# Side-chain replacements in a minibinder against an archaeal HTH bat-type domain-containing protein

The target is an HTH bat-type domain-containing protein from Archaea.

Target sequence: MSTALSIGLRHRDCWHSALSKKLSATIVVKYTYVLPNNQLYGYQTIISPRIGELEAFLKSAPQIRKYAILSRSADRADVITWAEQGSIIDNIIRKNCVFIGPTVVKDGIENWHIMAPTRDELQEVVAGLEECADIAYIRNSEGTEPDIGLTERQMSTLRTAVEMGYFDTPRRASIKDVAKILNISASTAVEHLRKAEKKVLENYARS

Starting minibinder sequence: DPIGQLSLYSRLNFQIAIDSLAKIPKDDPEVQKLTADAKEIKKQLDEADPNDANRHIELEKAGNKLAAKAFMAYVEYLEQ

Folding the sequences together gives this model.
């Protein structure tokens, strides 16, 4: 058995789950961690045909203490949230277990990709999750290659493009601007970005 | 390769933390220290044995604690 799993959860009192259903949203939680004041910090991209209703949702959600919308377009927002710490995340933080990819939330199901050093430790985490959530599926990733498989150059190009606003509407940076920051040719930046986009989109289409 | 997946994920997240710190004036010694620490963790990820699961988990957990500090520094800056 692999020391890594993909696990789909229906979290009973989760604002991500509620948002994904209410706004027909796909939420990509890039990372979550516990702040020194015991609130959960989340950094996520939210993709929805109803993105215009996002801020009203965030203001009314009882779990969300504070939020910052970093960027917005017609169907997408990058959002930081500070939320009440729930017991479900304790199964990761207090155990020798980590996320090995972003959490994707769609249609009320949270897809976690997690790893532990041993099979027994991973099984302990799964057992704890069963107490807090309904498990919709478990997928074993033992011995498999990474689902996304981005090279370091592809990752760096994608991150730079996002941060500079290349994907914004209206666009805040050109591919030439991205290439300049990375000290590579524009054609190289285009190639890296196209490959990164393809891998990310294919991963979403499979999930 | 789960360890490879973790390494890729860690690098992406650490860069986000570094970029957040860059939004704070760089003459603050705490910001300088946090920035240097974040880059050191990324360097240690680059050097880590690709088969050492415990090392990669250790680095991810250390990186998450550092990112929390980095972001709190950014929030405190904004609230001045």
């Amino acid at each position: 058995m692999s020391t890594a799993l993909s696990i789909g959860l229906r979290h009973r009192d989760c604002w991500h789950s509620a948002l994904s259903k209410k706004l027909s949203a796909t939420i990509v939680v890039k990372y979550t961690y516990v702040l020194p004041n015991n609130q959960l910090y989340g950094y996520q991209t939210i993709i929805s045909p109803r993105i215009g209703e996002l801020e009203a949702f965030l203001k009314s959600a009882p779990q969300i203490r504070k939020y910052a919308i970093l960027s917005r377009s017609a169907d997408r927002a990058d959002v930081i949230t500070w939320a009440e710490q729930g017991s479900i995340i304790d199964n990761i933080i207090r155990k020798n277990c980590v996320f090995i990819g972003p959490t994707v939330v769609k249609d009320g199901i949270e897809n976690w990709h997690i790893m532990a050093p041993t099979r027994d430790e991973l099984q302990e985490v799964v057992a704890g999750l069963e107490e807090c959530a309904d498990i919709a599926y478990i997928r074993n990733s033992e011995g498999t290659e990474p689902d996304i498989g981005l090279t370091e150059r592809q990752m760096s190009t994608l991150r730079t493009a996002v941060e500079m606003g290349y994907f914004d509407t209206p666009r805040r940076a050109s591919i030439k601007d991205v290439a300049k920051i990375l000290n590579i040719s524009a054609s190289t930046a285009v190639e890296h970005l196209r490959k990164a986009e393809k891998k990310v989109l294919e991963n979403y289409a499979r999930s | 390769d789960p360890i490879g997946q973790l390494s890729l994920y860690s690098r992406l997240n650490f860069q986000i933390a570094i970029d957040s710190l860059a939004k704070i004036p760089k003459d603050d010694p705490e910001v300088q220290k946090l920035t240097a620490d974040a880059k050191e963790i990324k360097k240690q990820l680059d050097e880590a044995d690709p088969n050492d699961a415990n090392r990669h988990i250790e680095l991810e957990k250390a990186g998450n604690k550092l990112a929390a500090k980095a972001f709190m520094a950014y929030v405190e800056y904004l609230e001045q």

All structures and binding outcomes described here are computed predictions rather than measurements.

## Trial 1: I57D

The parent sequence, meaning the best design so far, is initially the starting minibinder. I57D replaces its Ile57, which lies in helix 3 against target Val98, Met115, Ala116 and Pro117. The prediction is that this weakens binding, and the parent sequence is kept. The variant cannot be placed reliably on the target, but burying a carboxylate in such a nonpolar patch is probably costly.

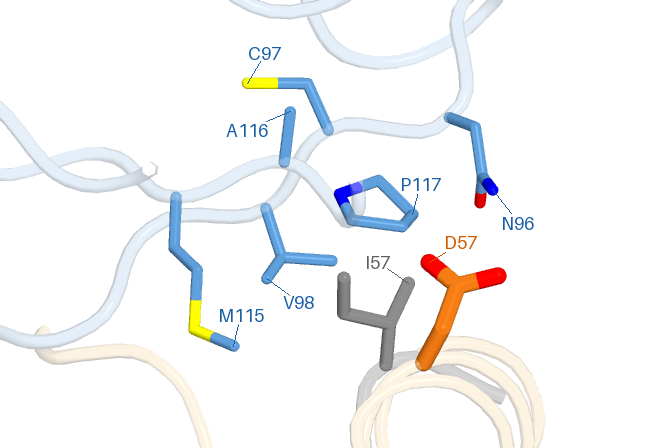
I57D overlaid on the parent pose near target Val98, Met115, Ala116 and Pro117, with the old side chain gray, the new one orange and target residues blue. Here and below, any dashes link polar atoms that lie close in one sampled model; the description keeps to bonds found in a majority of the models.

## Trial 2: K61G

K61G removes a helix 3 side chain that rests on target Val98 and hydrogen-bonds to the backbone of target Lys95. Predicted binding moves downward, so Lys61 stays. No dependable pose emerges to show why, although glycine offers no side chain for packing and tends to destabilize helices.

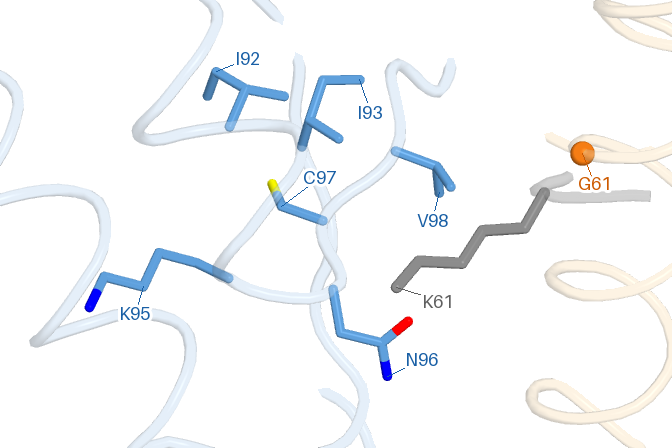
K61G beside target Lys95, Asn96, Cys97 and Val98.

## Trial 3: L6F and D19N

Both replacements fall in helix 1, where Leu6 touches target Val98 and Ile100 and Asp19 has no consistent partner on the target. The variant is predicted to bind less tightly than the parent sequence and is set aside. Its position on the target is uncertain. Phenylalanine may be too bulky for the leucine site, but its effect cannot be separated from that of D19N.

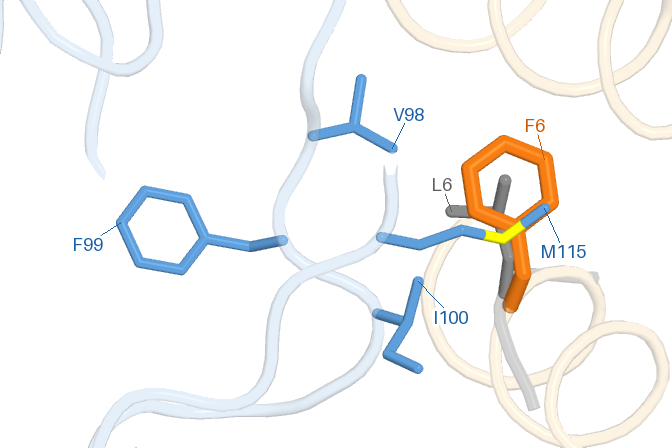
L6F overlaid on the parent pose near target Val98, Phe99, Ile100 and Met115.

## Trial 4: L12Q

Leu12, in helix 1, makes no lasting contact with the target. When L12Q is applied, binding is expected to strengthen greatly, and the variant becomes the parent sequence. Gln12 lies against target Leu182 and hydrogen-bonds to its backbone. Binder Leu8 now meets target Glu152 and Arg153, while binder Asp1 comes near the like-charged Glu152 and binder Met72 leaves target Leu35. The amide supplies a bond that leucine's side chain cannot, and plausibly helps seat helix 1 against this helical part of the target.

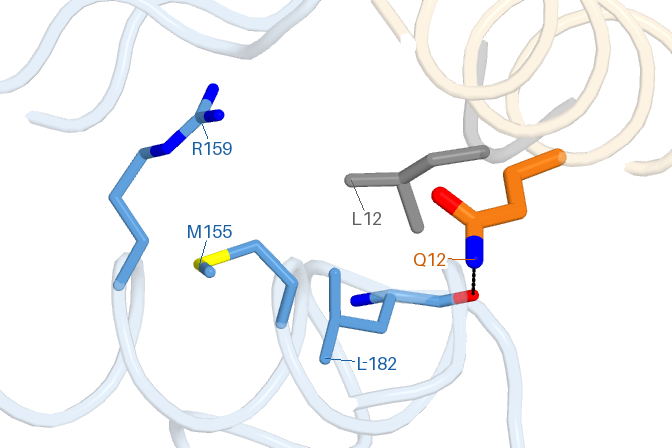
L12Q with target Met155, Arg159 and Leu182.

## Trial 5: Y9T

Tyr9 of helix 1 lies along the target loop from Phe99 to Pro102 and hydrogen-bonds to the backbone of target Lys30. Under Y9T, modelled binding is far worse, and tyrosine is retained. Thr9 touches Ile100 and bonds to the backbone of Ile100 and Gly101, while binder Asn54 loses a hydrogen bond to target Asn96. The new polar contacts apparently cannot make up for the reach and broad surface of the ring.

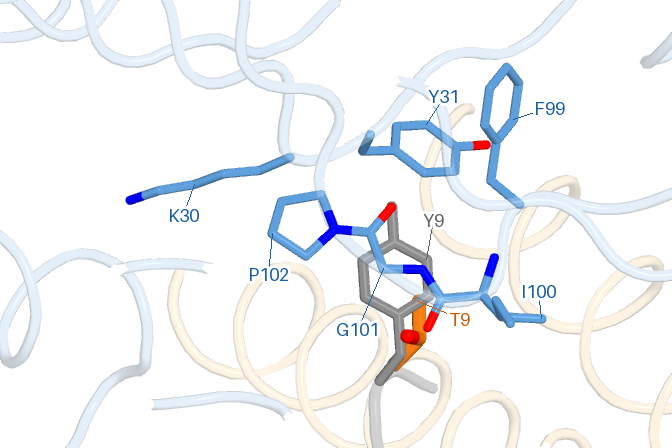
Y9T among target Lys30, Tyr31 and Phe99 to Pro102.

## Trial 6: L6M and N64F

In the parent sequence, Leu6 of helix 1 contacts target Val98, Ile100 and Met115, and Asn64 of helix 3 contacts target Tyr33. With L6M and N64F, predicted affinity falls sharply, and neither is kept. Met6 retains the leucine's partners, Phe64 lies against target Tyr31 instead of Tyr33, and binder Ile16 loses target Asn183. Methionine's flexibility or phenylalanine's bulk could be responsible, but the trial does not distinguish them.

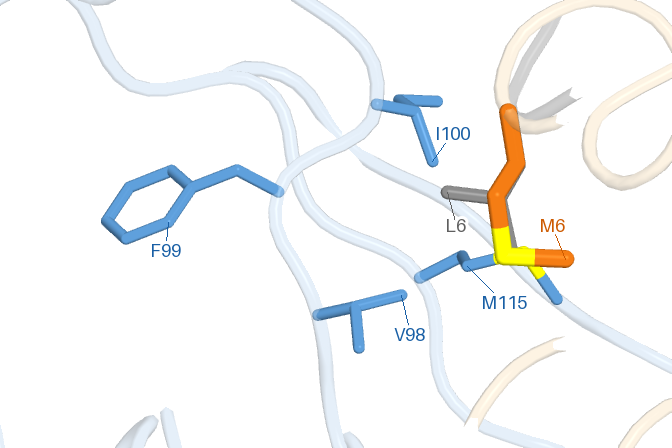
L6M against target Val98, Phe99, Ile100 and Met115.

## Trial 7: Q12N and N54G

Q12N shortens the helix 1 side chain that bonds to target Leu182. N54G removes a helix 3 side chain that bonds to target Asn96 and touches Pro117. Together they are predicted to weaken binding, so the parent sequence stands. Asn12 only grazes target Leu182 and Asn183, and Gly54 makes no stable contact. Lost reach at either position could account for the decline.

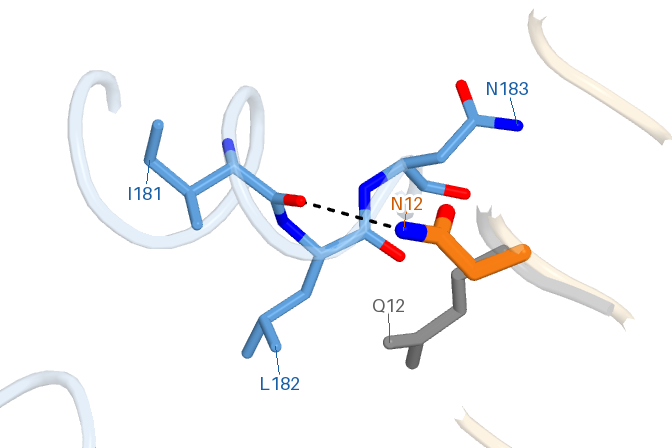
Q12N near target Ile181, Leu182 and Asn183.

## Trial 8: D1S and F71Q

Asp1, at the binder's N-terminus, sits near target Glu152, and Phe71 of helix 3 nestles among target Tyr31, Tyr41, Tyr43 and Ile80. For D1S with F71Q, the predicted direction of binding is upward, and both replacements enter the parent sequence.

Ser1 hydrogen-bonds to Glu152 through its backbone and side chain, while Gln71 keeps contact with Tyr41 and Ile80. Binder Met72 regains target Leu35, and binder Glu79 forms a salt bridge with target Lys66. Relief of charge repulsion is one plausible reason, and an amide may also suit the tyrosine hydroxyls, but neither replacement can be credited alone.

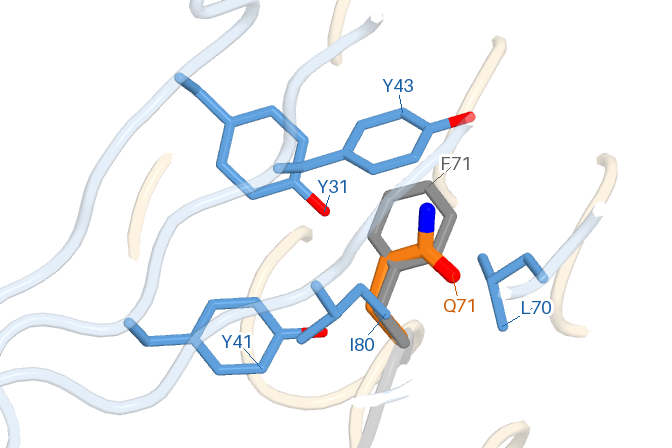
F71Q among target Tyr31, Tyr41, Tyr43, Leu70 and Ile80.

## Trial 9: S1N

S1N exchanges the terminal serine, which bonds to target Glu152, for another neutral polar residue. The modelled complex is about as tight as that of the parent sequence, which keeps Ser1. Asn1 scarcely reaches Glu152, and contacts lapse between binder Ile3, Gln5 and Asn54 and target Met115, Arg159 and Pro117, respectively. The serine's hydrogen bonds therefore seem dispensable, and avoiding a negative charge may matter more here.

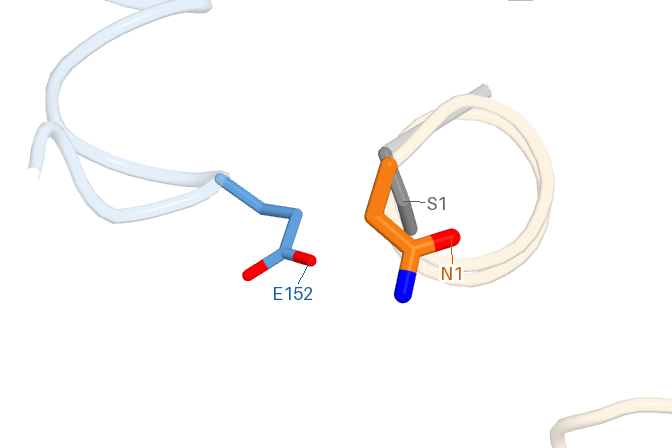
S1N next to target Glu152.

## Trial 10: V75L

Val75, late in helix 3, touches Ala68 and Trp82 on the target's strands. Once V75L is applied, binding is expected to weaken, so valine remains. Leu75 keeps Trp82 but trades target Ala68 for Lys66. Along the helix, binder Ala67 and Gln71 gain target Tyr33, and Met72 gains target Pro36. Meanwhile binder Asn54, Asn64 and Lys65 lose their respective contacts with target Pro117, Thr32 and Tyr33. The longer side chain may disturb how the whole helix sits.

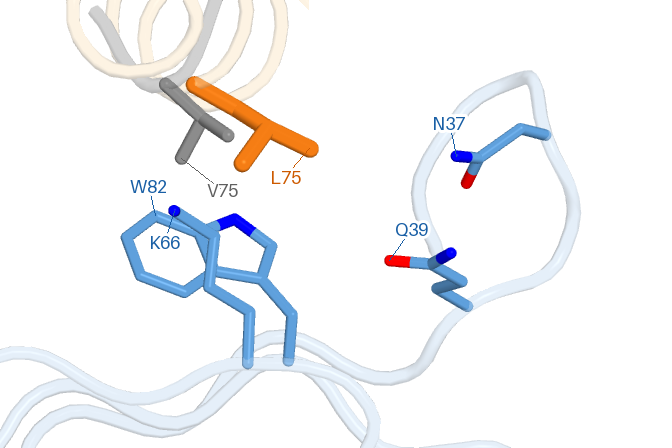
V75L near target Asn37, Gln39, Lys66 and Trp82, with the parent binder overlaid on the new pose.

## Trial 11: I57V

I57V trims one carbon from the helix 3 isoleucine that contacts target Val98, Met115, Ala116 and Pro117. Under this replacement, computed binding is much worse, and Ile57 is retained. Val57 loses Met115 and picks up target Cys97, and the binder shifts on the target. Binder Ser7 gains target Ile100, and Leu8 and Arg11 form polar contacts with target Glu152, but Ser1 releases Glu152 and Pro2 leaves target Ala4. Taken with I57D, this suggests that the site needs both nonpolar character and enough length to fill it.

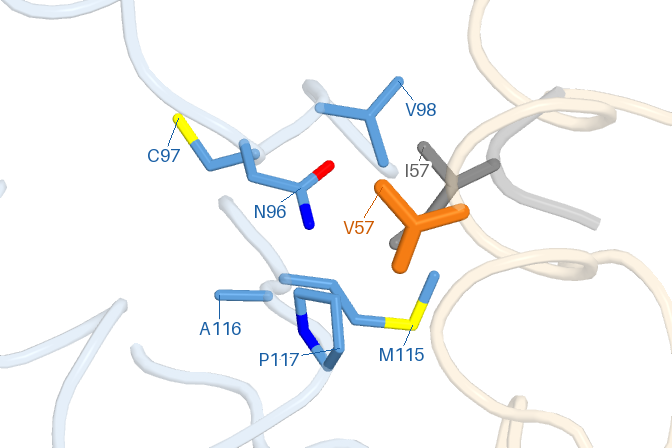
I57V with target Cys97, Val98, Met115, Ala116 and Pro117.

## Trial 12: Y9E and I16L

In helix 1, Tyr9 links the target's Lys30 backbone with its Phe99 to Pro102 loop, and Ile16 touches target Lys30 and Tyr43. With Y9E and I16L, predicted affinity drops steeply, and the pair is discarded. Glu9 touches only Gly101, whereas Leu16 keeps the isoleucine's partners and adds target Tyr31. Binder Met72 loses target Leu35. Given Y9T, loss of the ring is the likelier cause, though I16L is not tested alone.

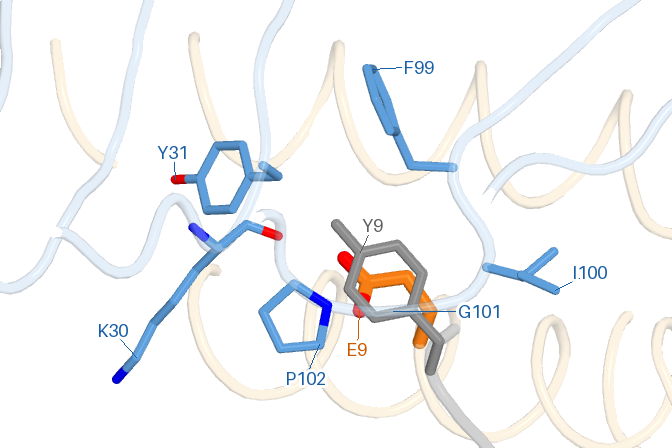
Y9E among target Lys30, Tyr31 and Phe99 to Pro102.

## Trial 13: E60S

Glu60 of helix 3 leans against target Val98. The prediction is that E60S strengthens binding, and it joins the parent sequence. Ser60 itself has no persistent target contact. Elsewhere, binder Lys61 gains a hydrogen bond to the backbone of target Arg94, the backbone of binder Ala68 bonds to target Tyr31, and Met72 reaches target Trp82. Binder Gln12 loses its bond to Leu182, and Glu79 its salt bridge to Lys66. Removing a charge from beside the nonpolar Val98 may let helix 3 settle more favorably, although these mixed changes do not establish that.

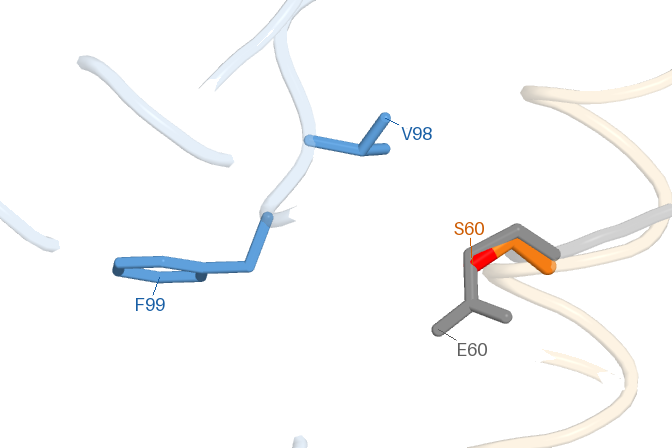
E60S beside target Val98 and Phe99.

## Trial 14: K61F

Lys61 of helix 3 now bonds to the backbone of target Arg94 and Lys95 while resting on Val98. For K61F, predicted binding shows no clear movement, and the parent sequence is kept. Phe61 gives up the hydrogen bonds but still covers Val98. Set beside K61G, made in an earlier background, this suggests that packing or helix stability matters more here than charge.

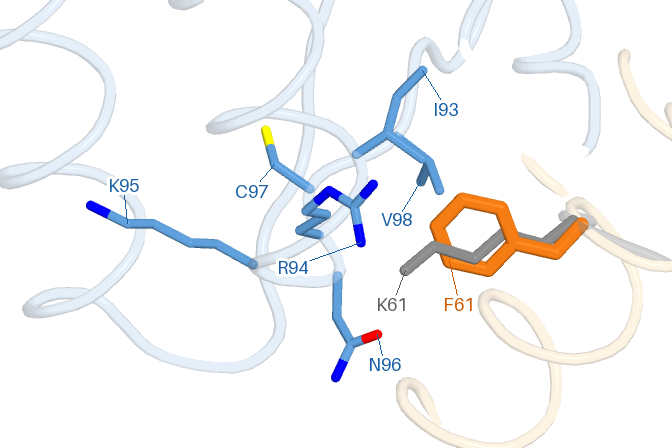
K61F near target Arg94, Lys95 and Val98.

## Trial 15: K65W

Lys65, in helix 3, lies against target Tyr33. The K65W variant is predicted to bind about as tightly as the parent sequence and is not carried forward. Trp65 spreads across target Tyr33, Leu35 and Pro36, but binder Ala68 loses Tyr33 and Lys61 loses its bond to target Arg94. These gains and losses may roughly cancel.

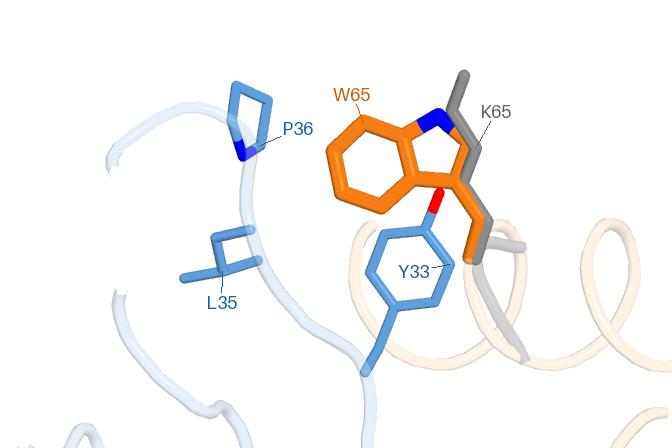
K65W against target Tyr33, Leu35 and Pro36.

## Trial 16: P2F

Pro2, at the start of helix 1, touches target Ala4 and Met115. When P2F is applied, binding is expected to remain much the same, so proline stays. Phe2 keeps only Ala4, and binder Lys61 again loses its bond to target Arg94. This peripheral site seems to accommodate a ring without benefiting from it.

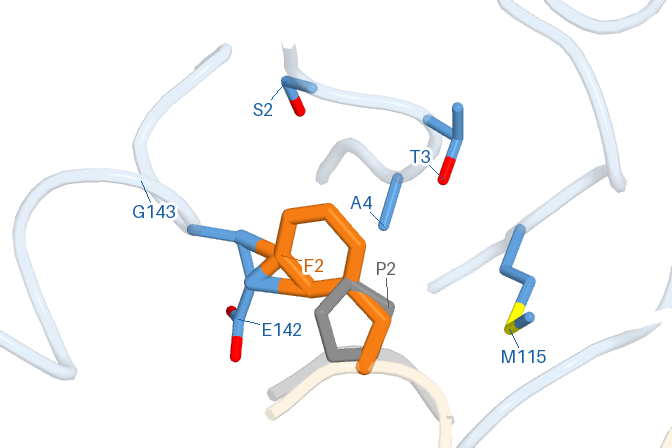
P2F near target Ser2, Thr3, Ala4 and Met115.

## The best design and what the predictions favor

The best design is the variant from trial 13, which carries D1S, L12Q, E60S and F71Q. Its interface is modelled with confidence, and it is predicted to bind far better than the starting minibinder.

Final sequence: SPIGQLSLYSRQNFQIAIDSLAKIPKDDPEVQKLTADAKEIKKQLDEADPNDANRHIELSKAGNKLAAKAQMAYVEYLEQ

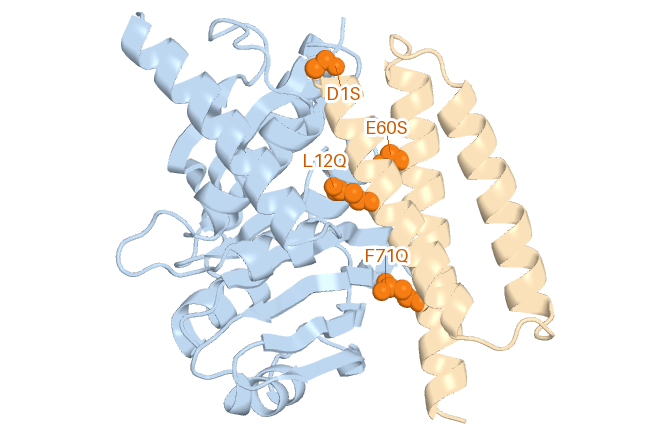
The whole final complex, with the target pale blue, the binder pale orange and side chains that differ from the start as orange spheres.

The predictions favor a binder that closely fits the largely nonpolar target surface formed by Val98 to Pro102 and Met115 to Pro117. The clearest anchors are binder Tyr9, whose ring covers the loop while its hydroxyl reaches the target's Lys30 backbone, and Ile57, for which even valine is a poor substitute. Leu6 shares this surface, although its replacements are tested only in pairs. Position 61 accepts lysine or phenylalanine, both of which reach Val98, and position 75 favors compact valine over leucine.

Around this core, the predictions favor neutral polar side chains on the binder. Glutamine at position 12 gives the largest predicted gain, even though its bond to target Leu182 is absent from the final model, and serine is preferred to glutamate at 60. Ser1 and Gln71 are supported as a pair, with Gln71 hydrogen-bonding to target Tyr31 and Tyr41 in the final complex, and asparagine serves about as well at position 1.

The predictions disfavor shrinking Tyr9 or Ile57, placing glycine at 61, and putting acidic side chains beside target Val98 or, less certainly, Glu152. Added aromatic bulk at binder positions 2, 61 and 65 is tolerated but brings no predicted gain in binding.